# Editing a minibinder against a periplasmic heavy metal sensor

Our target is a periplasmic heavy metal sensor.

Target sequence: MRQLLVTLILTLPLMTLSAQPDHKSGDSQSSKAMGIWKMTEELELTENQAEKFFPKFRAHQDAVDKLRREQRMSLKSIHESLKDGKDVSDKDLAAAIKAFEKIETSKISTRVDFIESLEGVLTTSQRAKLMLAPDKMRREAKENIKKHKKSRQRRQKRDRW

Starting binder: SEEARFARDLARRYRNIADVAAQDPGFAEAVELARFGADLAEDIARRYDRIERRMRRLGGPSPEIDRLFDELERKIDELNQVKEQLLFVVMFS

Predicted complex (target, then binder):
Amino acid sequence: MRQLLVTLILTLPLMTLSAQPDHKSGDSQSSKAMGIWKMTEELELTENQAEKFFPKFRAHQDAVDKLRREQRMSLKSIHESLKDGKDVSDKDLAAAIKAFEKIETSKISTRVDFIESLEGVLTTSQRAKLMLAPDKMRREAKENIKKHKKSRQRRQKRDRW
Amino acid sequence: SEEARFARDLARRYRNIADVAAQDPGFAEAVELARFGADLAEDIARRYDRIERRMRRLGGPSPEIDRLFDELERKIDELNQVKEQLLFVVMFS
Repeated sequence: MRQLLVTLILTLPLMTLSAQPDHKSGDSQSSKAMGIWKMTEELELTENQAEKFFPKFRAHQDAVDKLRREQRMSLKSIHESLKDGKDVSDKDLAAAIKAFEKIETSKISTRVDFIESLEGVLTTSQRAKLMLAPDKMRREAKENIKKHKKSRQRRQKRDRW
Repeated sequence: SEEARFARDLARRYRNIADVAAQDPGFAEAVELARFGADLAEDIARRYDRIERRMRRLGGPSPEIDRLFDELERKIDELNQVKEQLLFVVMFS
């Protein structure tokens, strides 16, 4: 899933005002390198740190992806029953709750292990930034969306006039 | 216009990303951001169409057309920023 999404995003052209988009649809390595450079800049990684960081980051992503697949499989029968309007037995729900708790605990441990595995590679401040980065990215994205919705509402009212 | 069609094609690409991301709850933030990117690209398409109509009516350069291009440029910058944010959100999800 993640690799498919990254590929789809990297093939998106950038727009310019000249209406001549800078599009290199076959140049996914240049766009991938740009994403890596932006992450390097956000975490303030040196080149030596980046060389050690990114293999560990990819291994972490793979571990998270595996846990997500396992969770989807463990909940599959519950999802199918609810979709079909069928009752879910207490036994099936109890088994699903137990699996859910185990997998969620594993996701937490996987994130902690990733941060700890970077001791000796990243500074304490860099590891702290890495721990906080997902929440920071979510917050910035939501602020962008909120700004756009407010601007769209104002323009729609004016256009009706 | 060709520019408006390109922006509408780009909106479809962002929607496809949202649809793919929606198959996995771990990418819920990517879904929201990709849908936002699609909305921005549609807005850009409408702005290109508006500018084309105003230029045809006015027949030449004007402060109004300059202002509309400035607004469009800011929207294009916002969309290009969304691409970057979307990549980061997917990589950290």

No experiment stands behind the structures or binding outcomes here; all are computed predictions.

## 1. Aspartate 24 to tryptophan

With aspartate 24 changed to tryptophan, the binder is expected to bind less tightly. In the parent sequence, meaning our best design so far, this loop residue touches target Met1 and forms a salt bridge with target Arg72. Tryptophan cannot supply that charge, a plausible cost, although the variant has no reliable pose to inspect. We keep Asp24.

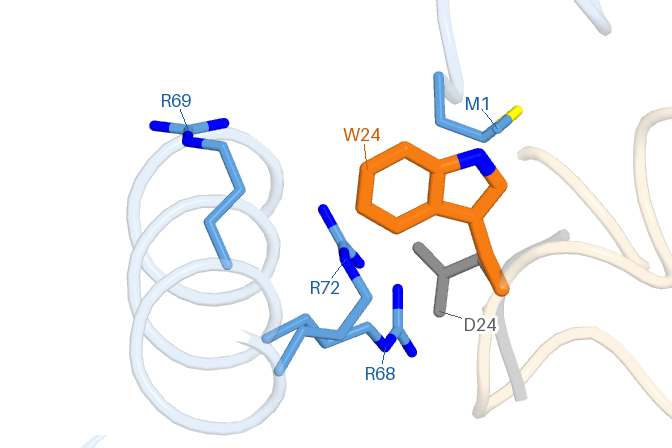
Aspartate 24 to tryptophan, overlaid on the parent's pose, with the old side chain gray, the new one orange and target Met1, Arg68, Arg69 and Arg72 blue. The close-ups each come from a single predicted structure, whose polar contacts are dashed; the description keeps to bonds found in a majority of the models.

## 2. Lysine 83 to proline

Should we adopt lysine 83 to proline, the target is predicted to be held about equally tightly. In helix 3, Lys83 lies against target Ile9, Leu12 and Leu14 and hydrogen-bonds to the Leu12 backbone. Proline retains only the packing against Leu12, so the contacts don't explain this tolerance. Lys83 stays.

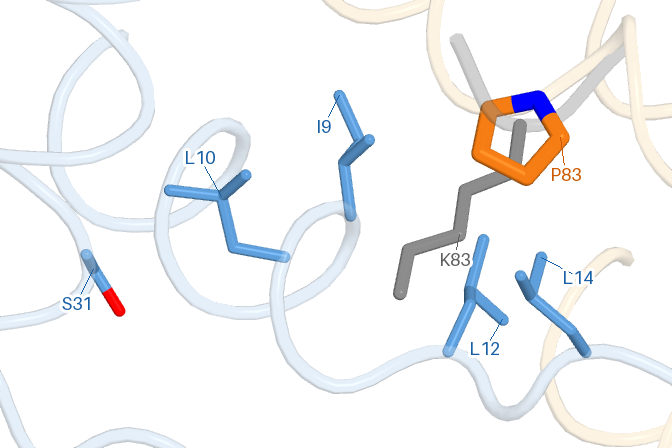
Lysine 83 to proline, beside target Ile9, Leu12 and Leu14.

## 3. Glutamate 3 to proline, valine 20 to leucine, methionine 91 to leucine

It seems from the prediction that these edits together matter little for binding. In helix 1, Pro3 gives up target Ala19, while Leu20 trades target Leu8 for Met1. Near the end of helix 3, Leu91 loses target Met39 but keeps Phe57 and a backbone hydrogen bond to Gln61. Small effects could be cancelling, and we carry nothing forward.

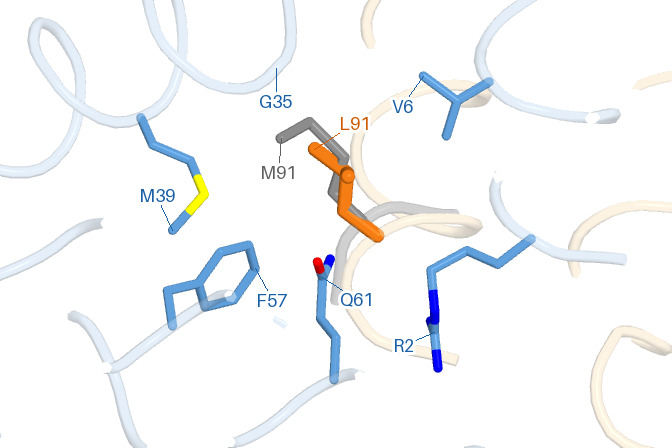
Methionine 91 to leucine, with target Met39, Phe57 and Gln61.

## 4. Glutamate 32 to tyrosine, leucine 79 to isoleucine, phenylalanine 92 to leucine

This variant versus the parent sequence: about equivalent in predicted binding. Tyr32, in helix 2, loses the salt bridge to target Lys142 but still meets Ile145. In helix 3, Ile79 keeps target Met15, and Leu92 remains in the hydrophobic patch around target Met39 and Phe57. The preserved packing may explain the tie, and the parent sequence stands.

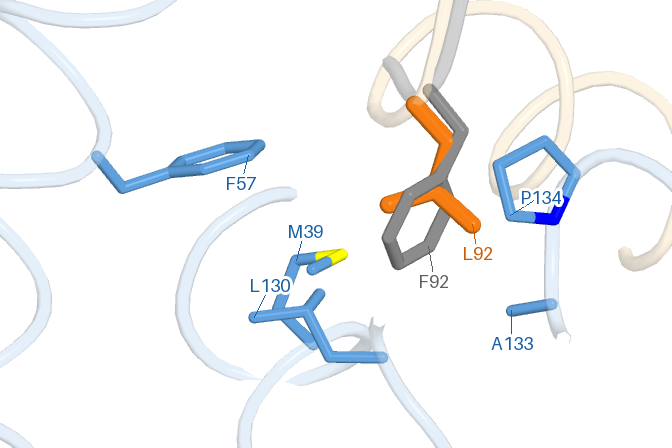
Phenylalanine 92 to leucine, among target Met39, Phe57, Leu130, Ala133 and Pro134.

## 5. Glutamate 2 to valine, leucine 10 to threonine, valine 20 to leucine

When these helix 1 edits are modeled, the complex is stabilized. Binder position 2 has no lasting contact before or after. Thr10 keeps target Pro13 but lets go of Met15, and Leu20 again reaches target Met1 in place of Leu8. Elsewhere, binder Lys75 gains a hydrogen bond to target His148.

Leucine suits the target's greasy N-terminus, but Leu20 also appears in the neutral third variant, and we cannot credit any single edit. All three enter the parent sequence.

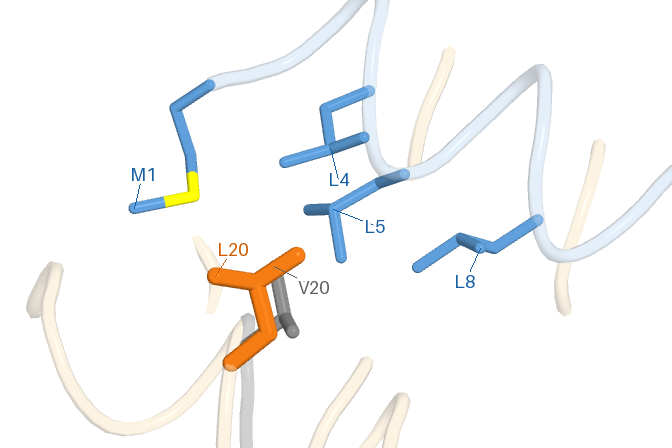
Valine 20 to leucine, with target Met1, Leu4, Leu5 and Leu8.

## 6. Phenylalanine 36 to aspartate

After phenylalanine 36 to aspartate, the predicted affinity is lower. From helix 2, the ring rests on target Asn144, Ile145 and His148. Aspartate exchanges all that for a salt bridge with target Arg152, which apparently cannot repay the lost packing. We keep Phe36.

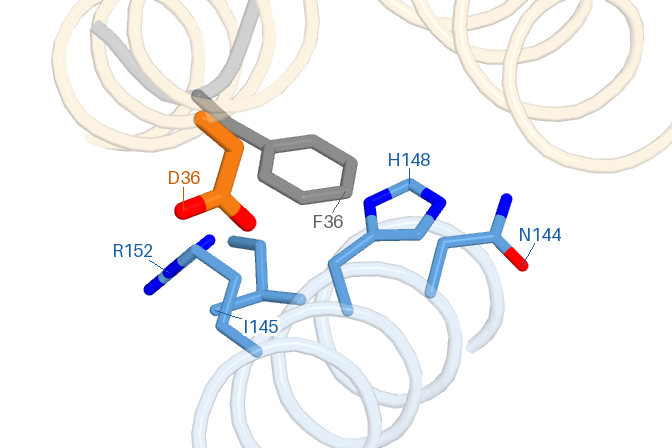
Phenylalanine 36 to aspartate, facing target Asn144, Ile145, His148 and Arg152.

## 7. Asparagine 80 to isoleucine, lysine 83 to tyrosine

With these helix 3 edits, the binder is expected to bind far less tightly. Asn80 and Lys83 hydrogen-bond to the target backbone at Met15 and Leu12, respectively, and the variant cannot be placed with confidence. Remember that proline is tolerated at 83. That points toward losing the asparagine or adding bulk, though we cannot separate the two. Neither edit is kept.

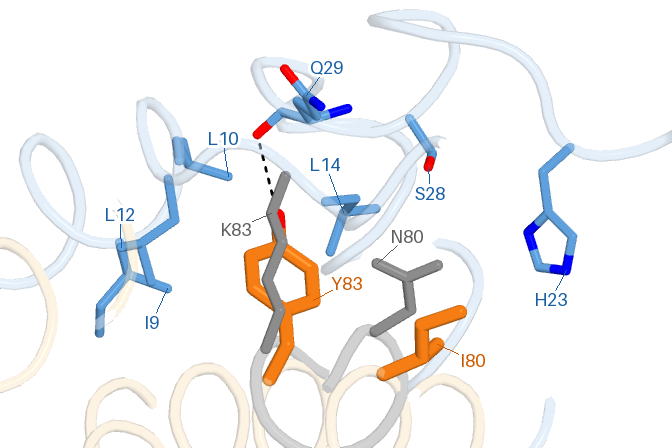
Asparagine 80 to isoleucine and lysine 83 to tyrosine, with target Ile9, Leu10, Leu12 and Leu14.

## 8. Glutamate 29 to leucine

Should we adopt glutamate 29 to leucine, the target is predicted to be held more tightly. In the parent sequence, this helix 2 glutamate leans on target Arg138 without forming a salt bridge. Leucine touches both Arg138 and Lys142 of the target. Those charged residues have long hydrocarbon stems, which probably make a good surface for leucine. We carry Leu29 forward.

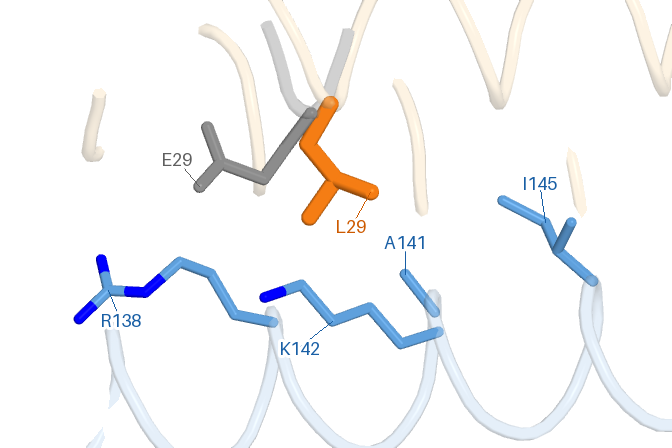
Glutamate 29 to leucine, beside target Arg138, Ala141 and Lys142.

## 9. Glutamine 23 to leucine, aspartate 24 to lysine, methionine 91 to isoleucine

It seems that these edits, placed in the parent sequence, are highly unfavorable to predicted binding. Originally, Gln23 touches target Met1, Asp24 pairs with target Arg72, and Met91 sits against target Met39 and Phe57. No dependable pose emerges afterward. Putting lysine near arginine is a reasonable suspect, but the other edits may contribute. We discard all three.

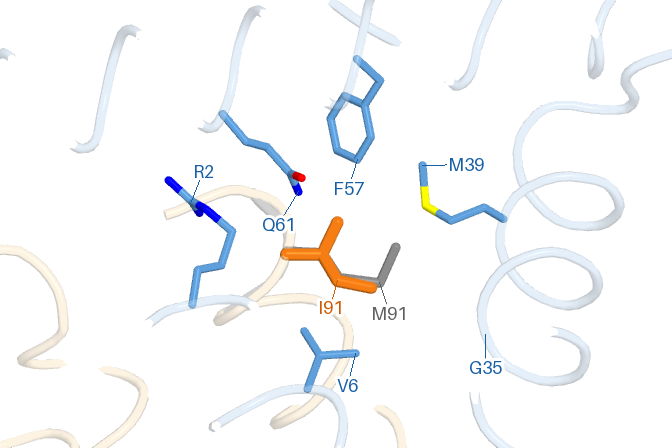
Methionine 91 to isoleucine, overlaid on the parent's pose, with target Met39, Phe57 and Gln61.

## 10. Isoleucine 17 to leucine, glutamine 85 to arginine

This pair versus the parent sequence: weaker predicted binding. In helix 1, Leu17 keeps target Leu8 and Ile9 but swaps Leu12 for Leu5. In helix 3, Arg85 only grazes target Glu140 and Asn144, losing glutamine's hydrogen bond to the latter. Either change could be responsible, and we keep neither.

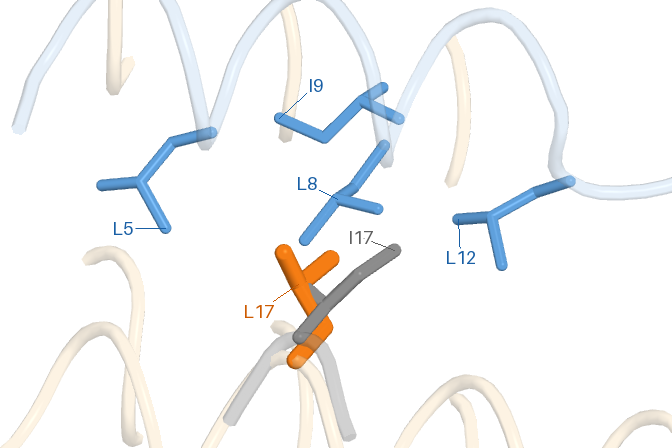
Isoleucine 17 to leucine, among target Leu5, Leu8, Ile9 and Leu12.

## 11. Phenylalanine 27 to leucine, leucine 87 to alanine

When these edits are modeled, the complex is destabilized. The binder's loop residue Phe27 covers target Met1, Arg2 and Leu5, whereas leucine reaches only Arg2. In helix 3, Leu87 meets target Val6, Ile9 and Leu10, while alanine scarcely reaches the target. Binder Asp24 also switches from target Arg72 to Arg2. The smaller side chains probably leave this region underpacked, and both are dropped.

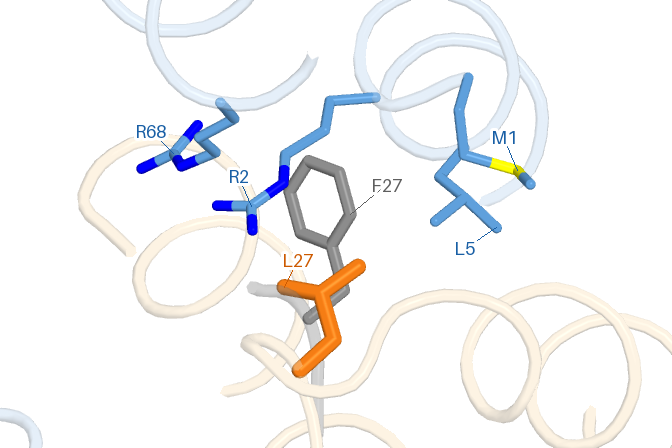
Phenylalanine 27 to leucine, with target Met1, Arg2 and Leu5.

## 12. Alanine 7 to leucine, phenylalanine 27 to leucine, glutamate 73 to aspartate

After these edits, the computed affinity is much lower. Leu7, in helix 1, makes fuller contact with target Met15, and Asp73, in helix 3, keeps target Leu17. But Leu27 merely brushes target Leu5, and binder Asp24 again loses target Arg72. The repetition casts suspicion on Leu27 without isolating it. The parent sequence stands.

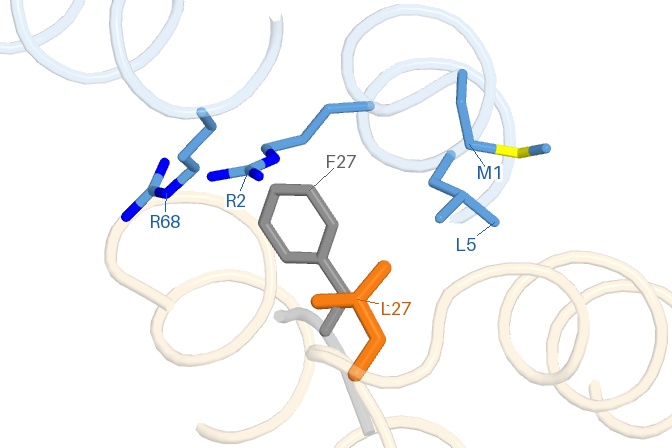
Phenylalanine 27 to leucine in this variant, with target Met1, Arg2, Leu5 and Arg68.

## 13. Methionine 91 to leucine

With methionine 91 to leucine alone, the binder is expected to bind about as tightly. Both residues nestle against target Met39 and Phe57 and make backbone hydrogen bonds to target Arg2 and Gln61. A similarly sized hydrophobic side chain apparently does the same job. Met91 stays.

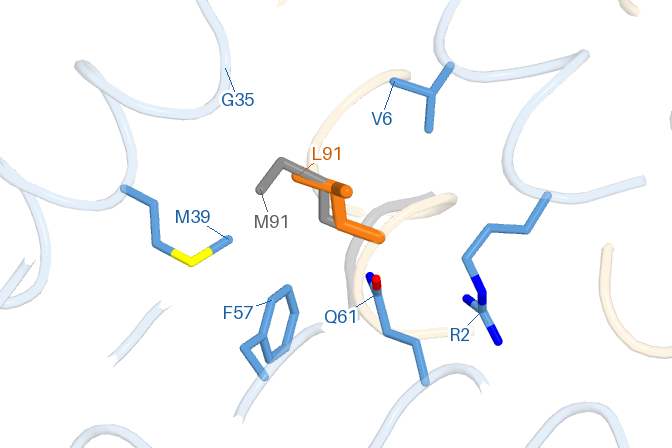
Methionine 91 to leucine, with target Arg2, Met39, Phe57 and Gln61.

## 14. Leucine 29 to methionine, methionine 91 to tyrosine

Should we adopt this pair, the target is predicted to be held far more weakly. Met29 keeps target Lys142 and trades Arg138 for Ala141. Tyr91 retains methionine's partners and adds target Val6, while binder Arg13 loses its hydrogen bond to target Thr11. These contacts don't explain so large a drop. We keep neither edit.

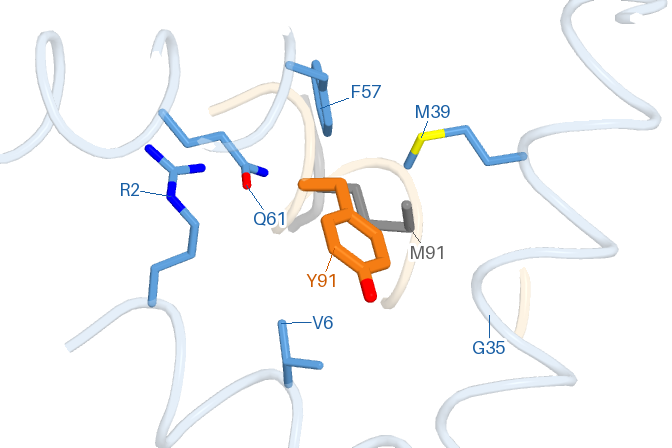
Methionine 91 to tyrosine, with target Val6, Met39 and Phe57.

## 15. Glutamate 3 to proline, leucine 33 to methionine, leucine 86 to arginine

It seems from the modeling that this combination is very unfavorable to binding. In the parent sequence, Glu3 hardly reaches the target, Leu33 in helix 2 meets target Ala141 and Ile145, and Leu86 in helix 3 meets target Ile9. A charge beside that isoleucine could be costly, but with several edits and no trustworthy pose, that remains a guess. None goes forward.

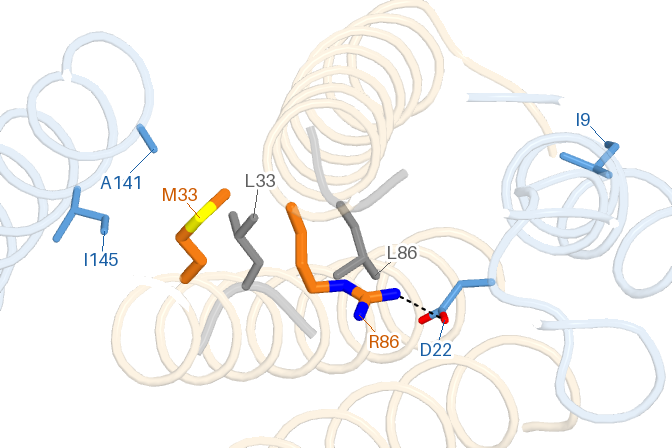
Leucine 33 to methionine and leucine 86 to arginine, with target Ile9, Ala141 and Ile145.

## 16. Phenylalanine 36 to leucine, phenylalanine 88 to methionine

These edits versus the parent sequence: stronger predicted binding. Leu36 gives up target Asn144 but, unlike the earlier aspartate, keeps Ile145 and His148. In helix 3, Met88 keeps target Lys38 and Met137, leaves Met39 and Glu42, and gains Gly35. Binder Leu40 also regains target His148. Slimmer hydrophobic side chains may fit better here, though the credit belongs to the pair. We adopt both.

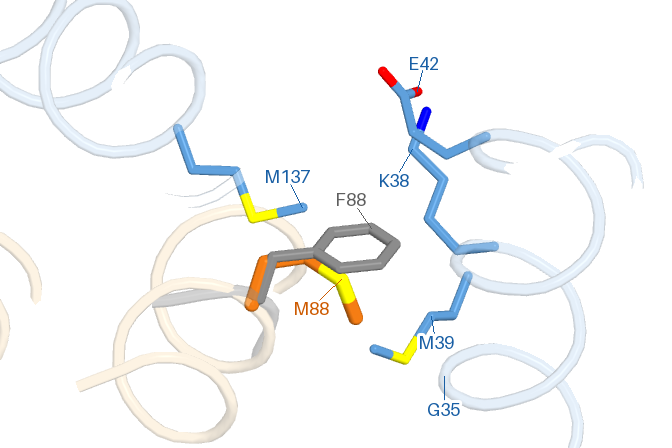
Phenylalanine 88 to methionine, with target Gly35, Lys38 and Met137.

## What this target wants

Variant 16 is our best overall, predicted to bind far better than the start, with a confidently modeled interface. It carries Val2, Thr10, Leu20, Leu29, Leu36 and Met88.

Final binder: SVEARFARDTARRYRNIADLAAQDPGFALAVELARLGADLAEDIARRYDRIERRMRRLGGPSPEIDRLFDELERKIDELNQVKEQLLMVVMFS

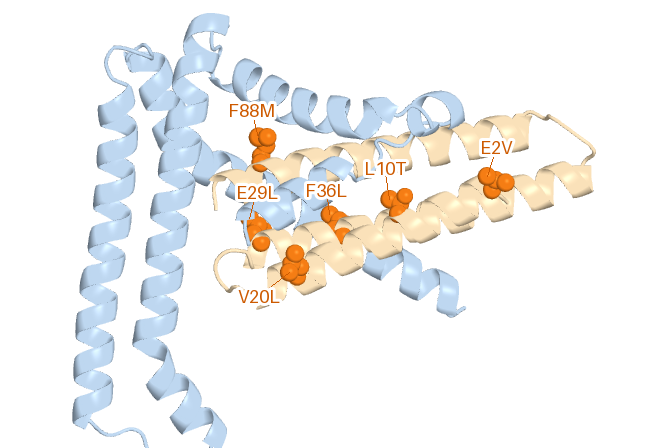
The final complex, with the target pale blue, the binder pale orange and side chains that differ from the start as orange spheres.

The predictions favor hydrophobic cover for the target's N-terminal segment, supplied by binder Ile17, Leu20, Phe27, Leu86 and Leu87. They also favor leucines at binder positions 29 and 36, along the target helix from Arg138 to His148, despite its many charges. Binder Met88, Met91 and Phe92 cover the patch around target Met39, Phe57 and Met137, with leucine tolerated at 91 and, alongside other edits, at 92.

Among polar contacts, binder Asp24 with target Arg72 has the best support, since every variant that loses it is predicted to bind more weakly. The hydrogen bonds of binder Asn80 and Gln85 may also be worth preserving.

In the binder, the predictions argue against tryptophan at 24 and aspartate at 36. More tentatively, because these edits come in groups, they favor avoiding a positive charge at 24 or 86, smaller side chains at 27 or 87, and tyrosine at 83 or 91.